The target is a transposase, or possibly one domain of it: MRTRTLRFGLYADQQGLAWVREVVVAAVGSRSARIVGESVVRTFSGSELTTADVYDLLAEQWAVEHPGRSSGAREPVELRVHLVCSLRTWRAIRKTVIKALCPEGTAPHVCRVPWMAA

The starting binder is this nanobody, numbered sequentially along its chain: EVQLVESGGGVVQPGGSLRLSCAASGFTISNANMYWYRQAAGIERELIASIKEYDHLYYADSVKGRFTISRDNSENTMYLQMNSLRAEDTGLYYCVKYFESDTPEDNGPYDRHWGQGTLVTVSS

Predicted starting complex, target first:
Amino acid sequence: MRTRTLRFGLYADQQGLAWVREVVVAAVGSRSARIVGESVVRTFSGSELTTADVYDLLAEQWAVEHPGRSSGAREPVELRVHLVCSLRTWRAIRKTVIKALCPEGTAPHVCRVPWMAA
Amino acid sequence: EVQLVESGGGVVQPGGSLRLSCAASGFTISNANMYWYRQAAGIERELIASIKEYDHLYYADSVKGRFTISRDNSENTMYLQMNSLRAEDTGLYYCVKYFESDTPEDNGPYDRHWGQGTLVTVSS
């Protein structure tokens, strides 16, 4: 099986990142997949864009959803999780993570960690 | 080539309704993260609504209960239904496409694409 990467843009502090990592581990669960690495990036190789540029709307979403509150140490980052799995399993895990990041689904709600799946 | 064409703007009295459309070409709208922004004269753009993968929705508090974002995948078009319009809703409304991915190996360029905007004027 090949190494395949999950990528999520997040507006997160350390606690938010820890929570999303737990969501990923749970989504892997008993599926035929193995986590072989992870990284949190703020820049992109070969590009002048940063994650703050690419995911700027996540900070905007936070501000609108939390009027008058400090964002603290939150910053736009991209979480990358490297899996050894089939493409079918990668898609299943990705879908499960997306559903868990905002479990209210289509109902209007405030996300704990603003996100964008890449 | 990615293109977004907004339509449906116009002049309406307070309390009225408008439906904005964002016709997309060059990509499949259901695979993308799609957003509506608005900009009134002299102020910063405001994110007002989004529809993400699996129809995950976001609404700014200023429009909750009055505006509804949706999309029609067969027409490759996103909509913003705007009810109970107020003077403060006046502005230029843009749809925005963020990048998409259908494979784990690479994403395409981390580009975003803006439409040209459609003007909404709410006045008595």
């Amino acid at each position: 099986m090949r190494t395949r990467t999950l990528r999520f843009g997040l507006y997160a502090d350390q606690q938010g990142l820890a929570w999303v990592r737990e969501v990923v581990v749970a989504a892997v669960g008993s599926r035929s997949a193995r986590i072989v690495g992870e990284s949190v990036v703020r820049t992109f190789s070969g590009s002048e864009l940063t994650t703050a540029d690419v995911y700027d709307l996540l900070a905007e979403q936070w501000a609108v959803e939390h009027p008058g509150r400090s964002s603290g140490a939150r910053e736009p980052v991209e979480l990358r999780v490297h899996l050894v799995c089939s493409l079918r399993t990668w898609r299943a895990i990705r879908k499960t993570v997306i559903k868990a990041l905002c479990p209210e689904g289509t109902a209007p709600h405030v996300c704990r960690v603003p996100w964008m799946a890449a | 080539e990615v293109q977004l064409v907004e339509s449906g703007g116009g002049v309406v009295q307070p309390g009225g309704s408008l439906r904005l459309s964002c016709a997309a070409s060059g990509f499949t709208i259901s695979n993308a993260n799609m957003y509506w922004y608005r900009q009134a004269a002299g102020i910063e753009r405001e994110l007002i609504a989004s529809i993400k993968e699996y129809d995950h929705l976001y609404y700014a508090d200023s429009v909750k209960g009055r505006f509804t974002i949706s999309r029609d995948n067969s027409e490759n078009t996103m909509y913003l239904q705007m009810n109970s319009l107020r003077a403060e809703d006046t502005g230029l409304y843009y749809c925005v496409k963020y990048f998409e991915s259908d494979t784990p190996e690479d994403n395409g360029p981390y580009d975003r694409h803006w439409g040209q905007g459609t003007l909404v004027t709410v006045s008595s």

All structures and changes in binding described here are predicted, not measured.

## Tyr54 and Pro104

What happens when the nanobody takes p.Tyr54Glu in CDR2 and p.Pro104Trp in CDR3? It is predicted to bind far more weakly. Tyr54 originally rests against the target's Lys95 and Ile98, while Pro104 meets its Arg4, Leu87 and Trp90. The variant cannot be placed reliably, so its contacts are unknown, and either change could be responsible.

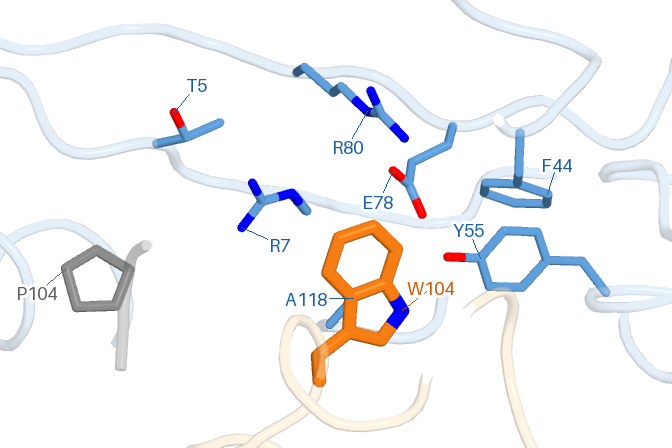
The p.Pro104Trp change laid onto the earlier pose, with the old side chain gray, the new one orange and target residues, including Arg7 and Arg80, blue. Dashes in these pictures mark polar contacts in a single prediction; only those that persist from model to model count as bonds in the text.

## Aspartate at 54

How does p.Tyr54Asp fare alone? Predicted binding is again far worse, with no dependable pose. A short, charged side chain is probably a poor substitute for a ring covering target Ile98 and the hydrocarbon stem of Lys95.

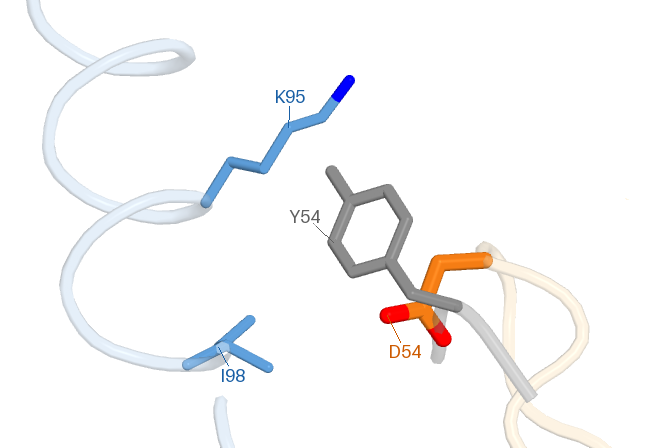
The p.Tyr54Asp change beside target Lys95 and Ile98.

## Two glutamates

What do p.Glu53Gln in CDR2 and p.Glu105Ala in CDR3 do? They are predicted to be tolerated, with no gain. Salt bridges to target Arg94 and Arg2, respectively, give way to faint contacts, suggesting that neither bridge is essential.

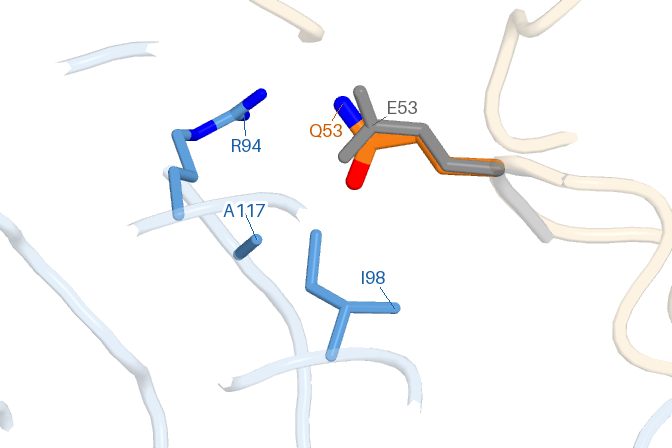
The p.Glu53Gln change near target Arg94, Ile98 and Ala117.

## Pro104 and Tyr110

Can CDR3 take p.Pro104Ile with p.Tyr110Val? The pair is predicted to be severely damaging. Valine cannot reproduce Tyr110's hydrogen bond to target Glu78 and offers less surface to Phe44 and Val54. Losing proline may also loosen the loop, but no trustworthy pose emerges to check either idea.

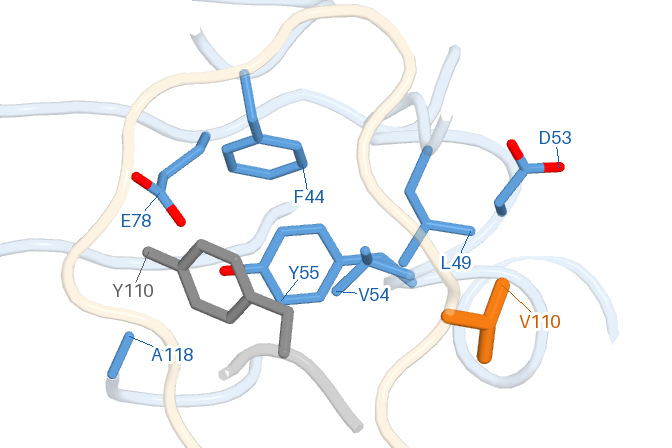
The p.Tyr110Val change laid onto the earlier pose, near target Phe44, Val54 and Glu78.

## His56 and Tyr110

What about p.His56Glu in CDR2 with p.Tyr110Met? This variant is far inferior by the score, and its placement is uncertain. His56 lies against target Cys102, Gly105 and Trp115, where a charge may be unwelcome, and methionine lacks tyrosine's ring and hydroxyl. The two effects cannot be separated.

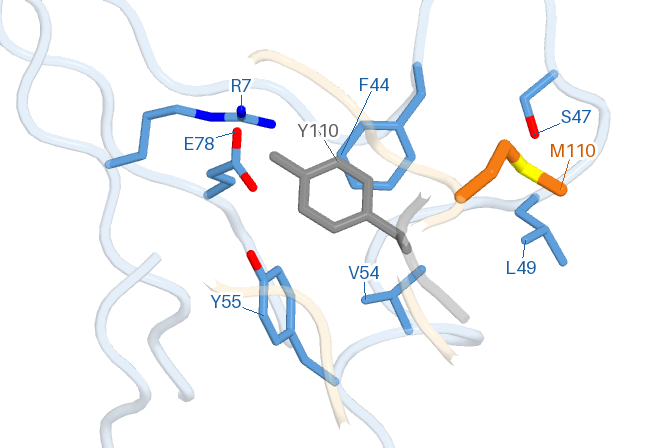
The p.Tyr110Met change among target Phe44, Val54 and Glu78.

## Asparagine at 103

Does p.Thr103Asn in CDR3 matter? Predicted binding stays about the same. Threonine only grazes target Trp90, and asparagine only grazes Arg7. The binder's loop gains backbone hydrogen bonds to target Arg7 and Arg80, perhaps offset by its Tyr110 leaving target Val54.

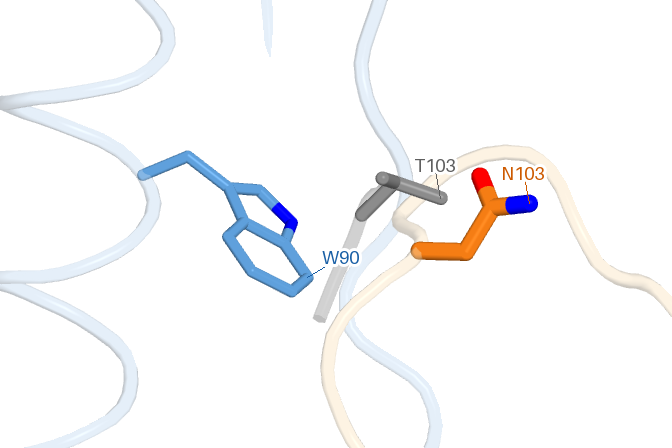
The p.Thr103Asn change beside target Trp90.

## Aspartate at 110

What does p.Tyr110Asp do by itself? The nanobody is predicted to bind much more weakly. No reliable complex is modelled, but the likely problem is replacing a ring against target Phe44 and Val54 with a negative charge near its Glu78.

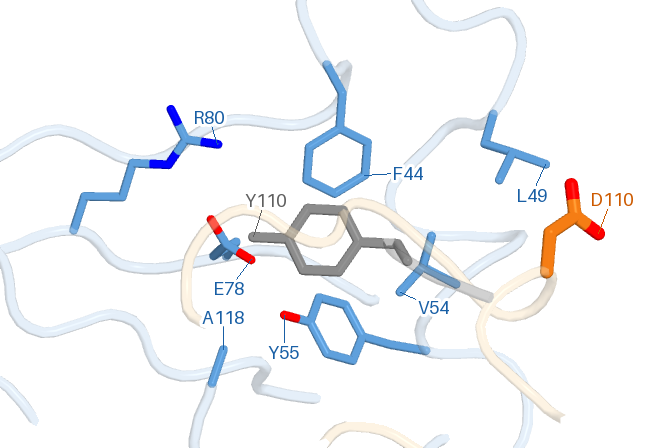
The p.Tyr110Asp change laid onto the earlier pose, near target Phe44, Val54 and Glu78.

## Tyr58 and Arg112

How do p.Tyr58Leu in CDR2 and p.Arg112Lys in CDR3 fare? The variant is predicted to bind more tightly and replaces the starting design as the running best. Leu58 keeps contact with target Gln61 but lets go of Glu65. Lys112 preserves both the salt bridge to target Asp56 and the hydrogen bond to Asp53's backbone.

Elsewhere, binder Asp102 gains a salt bridge to target Arg91, and binder Tyr110 reaches target Ala118. The benefit may be indirect, and neither change can claim it alone.

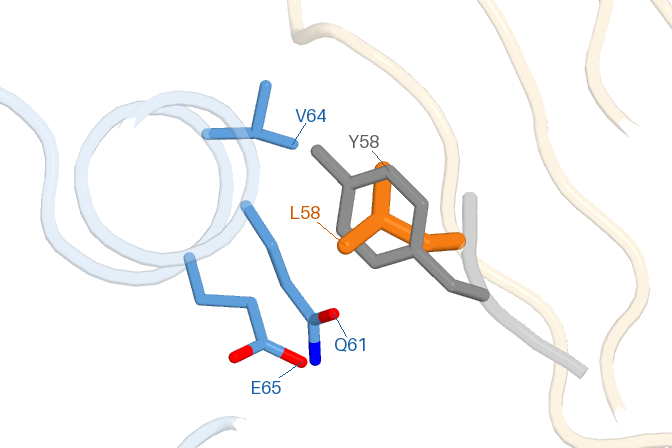
The p.Tyr58Leu change near target Gln61, Val64 and Glu65.

## Asn33 and Tyr110

What if p.Asn33Lys in CDR1 accompanies p.Tyr110Val? Binding is predicted to be worse than for the running best. Lys33 firms up a marginal contact with target Met116 and hydrogen-bonds to Trp115's backbone. Val110 touches target Tyr55 and Ala118 but gives up Phe44, Val54 and Glu78, losses that plausibly outweigh the gains.

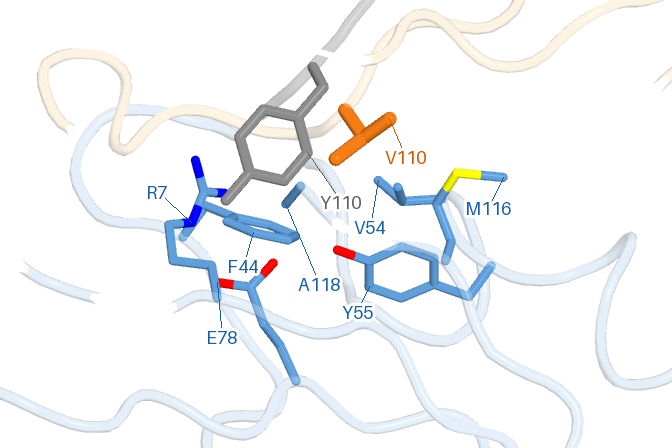
The p.Tyr110Val change among target Phe44, Tyr55, Glu78 and Ala118.

## Phe99 and Ser101

Do p.Phe99Arg and p.Ser101Asp suit CDR3? Together they are predicted to be damaging. Asp101 retains a backbone hydrogen bond to target Arg94. Arg99 trades packing against target Val54, Tyr55 and Met116 for a salt bridge to Glu78, close to the like-charged Arg7. Binder Tyr110 loses its own hold on Glu78, so the arginine may be competing with it.

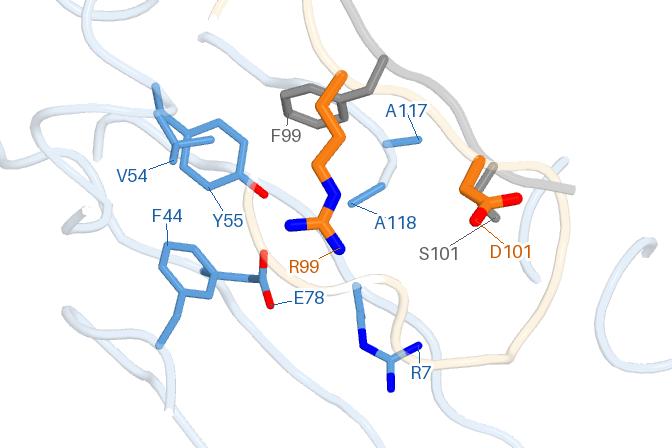
The p.Phe99Arg and p.Ser101Asp changes near target Arg7, Tyr55 and Glu78.

## Pro109 and Lys112

What follows from p.Pro109Tyr with p.Lys112Asp in CDR3? Predicted binding becomes far weaker, and the pose is unresolved. Pro109 had nestled against target Phe44, Ser47 and Leu49, where tyrosine may not fit. Reversing the binder's charge at 112 probably also repels target Asp56.

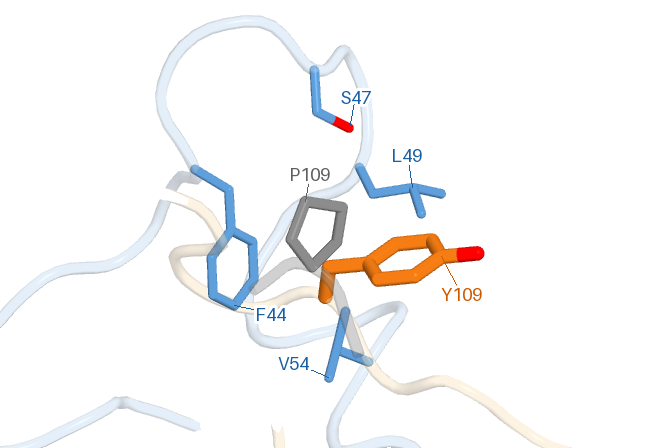
The p.Pro109Tyr change laid onto the earlier pose, near target Phe44, Ser47 and Leu49.

## Asp102 and Gly108

How does CDR3 respond to p.Asp102Ser and p.Gly108Pro? The pair is predicted to be advantageous and joins the running best. Ser102 gives up aspartate's contacts with target Arg91, and Pro108, like the glycine, only skims the target. However, binder Pro104 gains a backbone hydrogen bond to target Thr5, and binder Glu105 a salt bridge to target Arg4. A more favorable loop shape is one possible explanation.

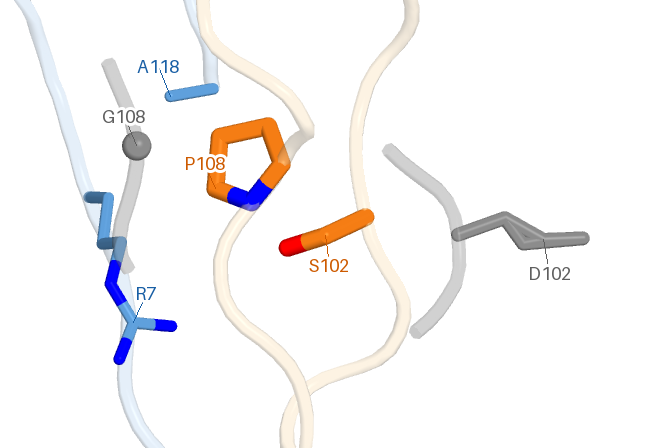
The p.Asp102Ser and p.Gly108Pro changes near target Arg7 and Ala118, with the old binder laid onto the new pose.

## Leucine at 100

What comes of p.Glu100Leu in CDR3? This variant is predicted to bind better and becomes the running best. Glutamate had no lasting partner, whereas leucine settles against target Tyr55, Met116 and Ala118, probably burying nonpolar surface. The pose also shifts: binder Phe99 leaves target Val54 and Tyr55, while the nanobody's framework residues Leu47 and Asp61 engage target Val64.

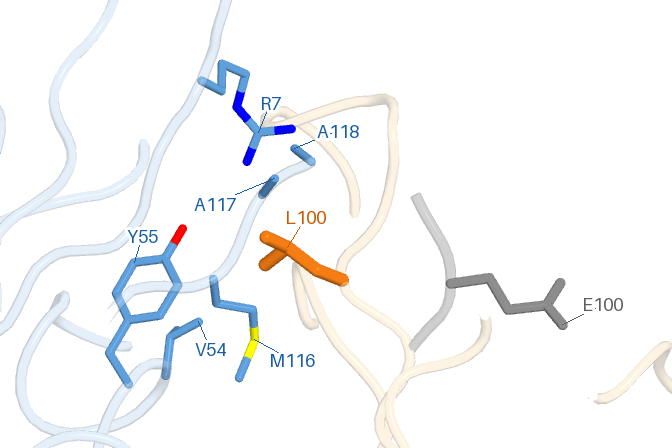
The p.Glu100Leu change near target Tyr55, Met116 and Ala118, with the old binder laid onto the new pose.

## Aspartate at 107

Does p.Asn107Asp in CDR3 make a difference? It is predicted to be highly damaging. Asparagine lies against target Gly46 and Ser47 and hydrogen-bonds to the latter; aspartate instead makes a backbone hydrogen bond to target Arg7. The site may prefer a neutral amide, though the contacts do not fully explain so large a drop.

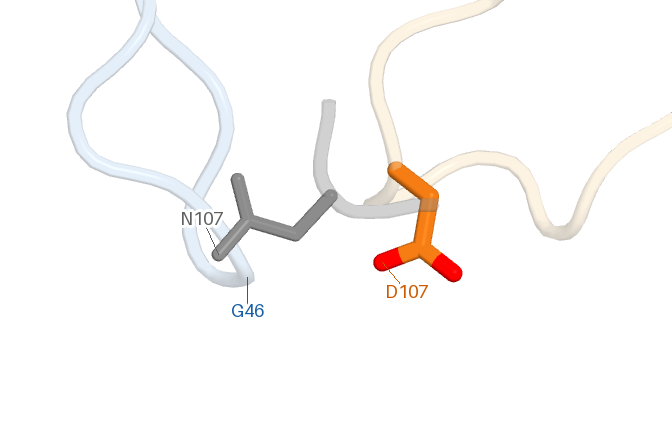
The p.Asn107Asp change beside target Gly46, with the old binder laid onto the new pose.

## His56 and Pro104

What about p.His56Met with p.Pro104Val? The variant is level with the running best by the score and is not kept. Met56 loses the hydrogen bond to target Cys102 but keeps Trp115 and adds Ile98, Lys99 and Gly105. Val104 retains target Arg7 and adds Arg80. New packing may compensate for the lost bond.

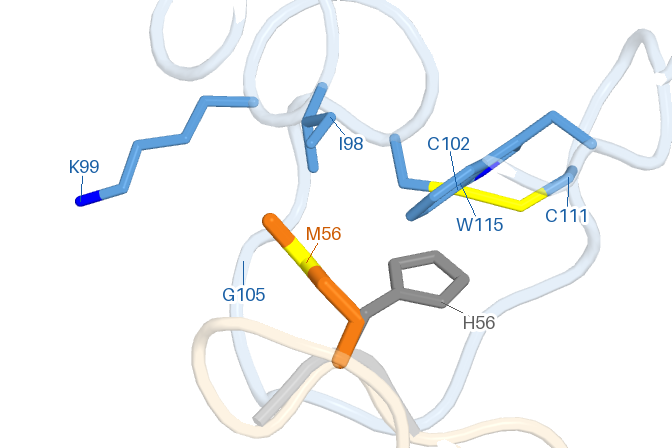
The p.His56Met change among target Ile98, Cys102 and Trp115.

## Thr103 and Glu105

How do p.Thr103Tyr and p.Glu105Val perform? They are predicted to weaken binding. Both positions go from glancing contacts to backbone hydrogen bonds with target Arg7, and Val105 also meets target Thr5 and Arg80. The cost may lie elsewhere, as binder Asp61, Pro104 and Asn107 each lose an interaction.

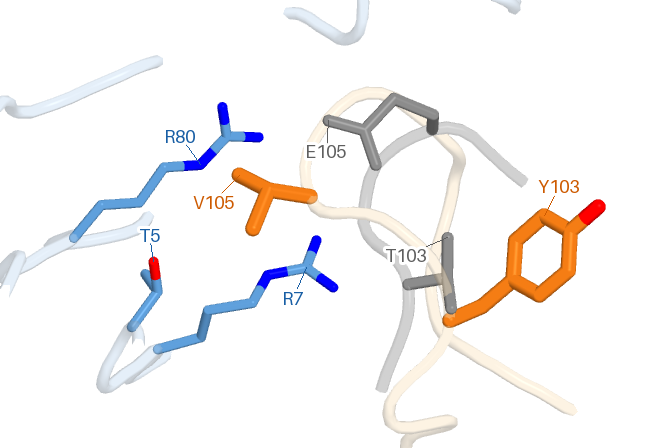
The p.Thr103Tyr and p.Glu105Val changes near target Thr5, Arg7 and Arg80, with the old binder laid onto the new pose.

## Glu53 and Leu58

Can CDR2 accommodate p.Glu53Gln with p.Leu58Thr? The pair is predicted to be tolerated, leaving the running best in place. The salt bridge to target Arg94 again looks dispensable, and Thr58 still touches target Gln61, though no longer Cys111.

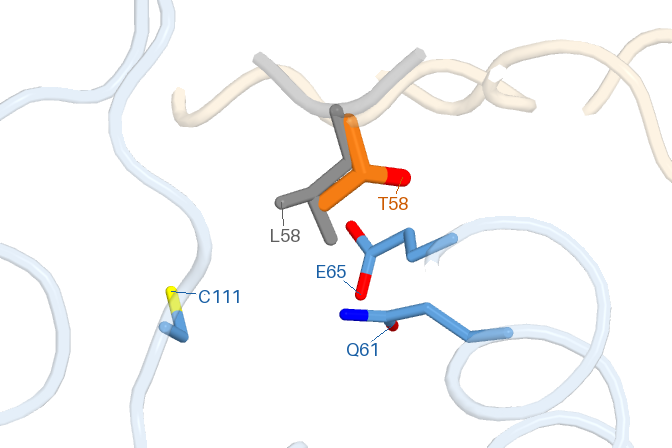
The p.Leu58Thr change near target Gln61, Glu65 and Cys111.

## Leu100 and Ser102

What do p.Leu100Lys and p.Ser102Arg bring? This variant is predicted to bind worse. Leucine's packing against target Tyr55, Met116 and Ala118 disappears, neither new side chain finds a stable partner, and the pose moves. Since Ser102 only brushed target Arg7, losing leucine seems the likelier cause.

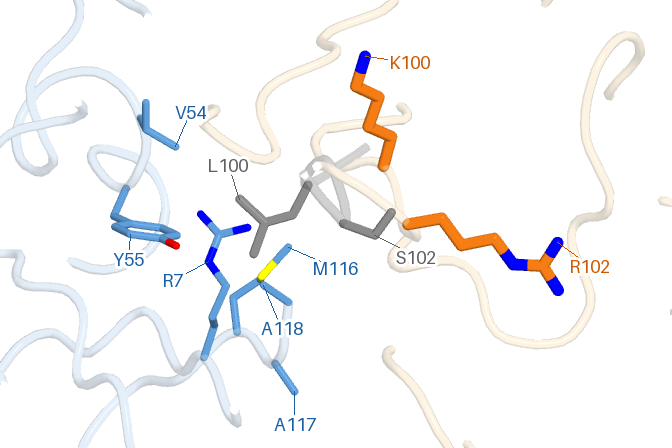
The p.Leu100Lys and p.Ser102Arg changes near target Arg7, Tyr55 and Met116.

## The overall best and what the target favors

The overall best carries p.Tyr58Leu, p.Glu100Leu, p.Asp102Ser, p.Gly108Pro and p.Arg112Lys, and is predicted to bind far more tightly than the start: EVQLVESGGGVVQPGGSLRLSCAASGFTISNANMYWYRQAAGIERELIASIKEYDHLLYADSVKGRFTISRDNSENTMYLQMNSLRAEDTGLYYCVKYFLSSTPEDNPPYDKHWGQGTLVTVSS

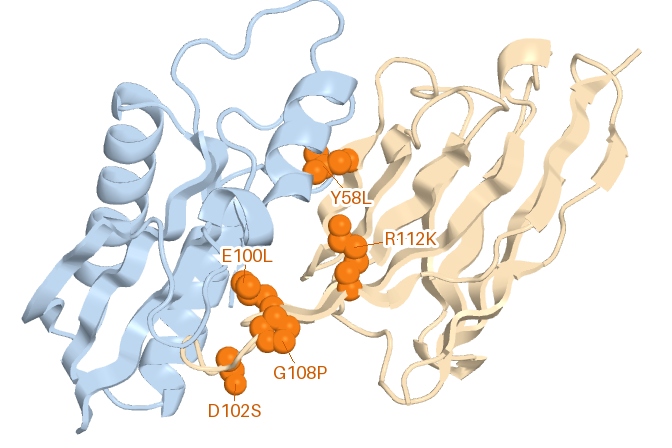
The final complex, with the target pale blue, the binder pale orange and side chains that differ from the start as orange spheres.

The predictions favor a binder with tyrosine at 54 against the target's Lys95 and Ile98, leucine at 100 against its Tyr55, Met116 and Ala118, and tyrosine at 110 beside its Val54. They also favor neutral asparagine at 107 next to target Ser47. Paired changes suggest, less firmly, keeping binder Phe99, Ser102, Pro108 and Pro109, plus a positive charge at 112.

Binder positions 53, 58 and 103 appear to accept modest, neutral polar side chains. The predictions argue against aspartate at 54, 107 or 110, a charge at 100, and new polar contacts that come at the expense of existing packing.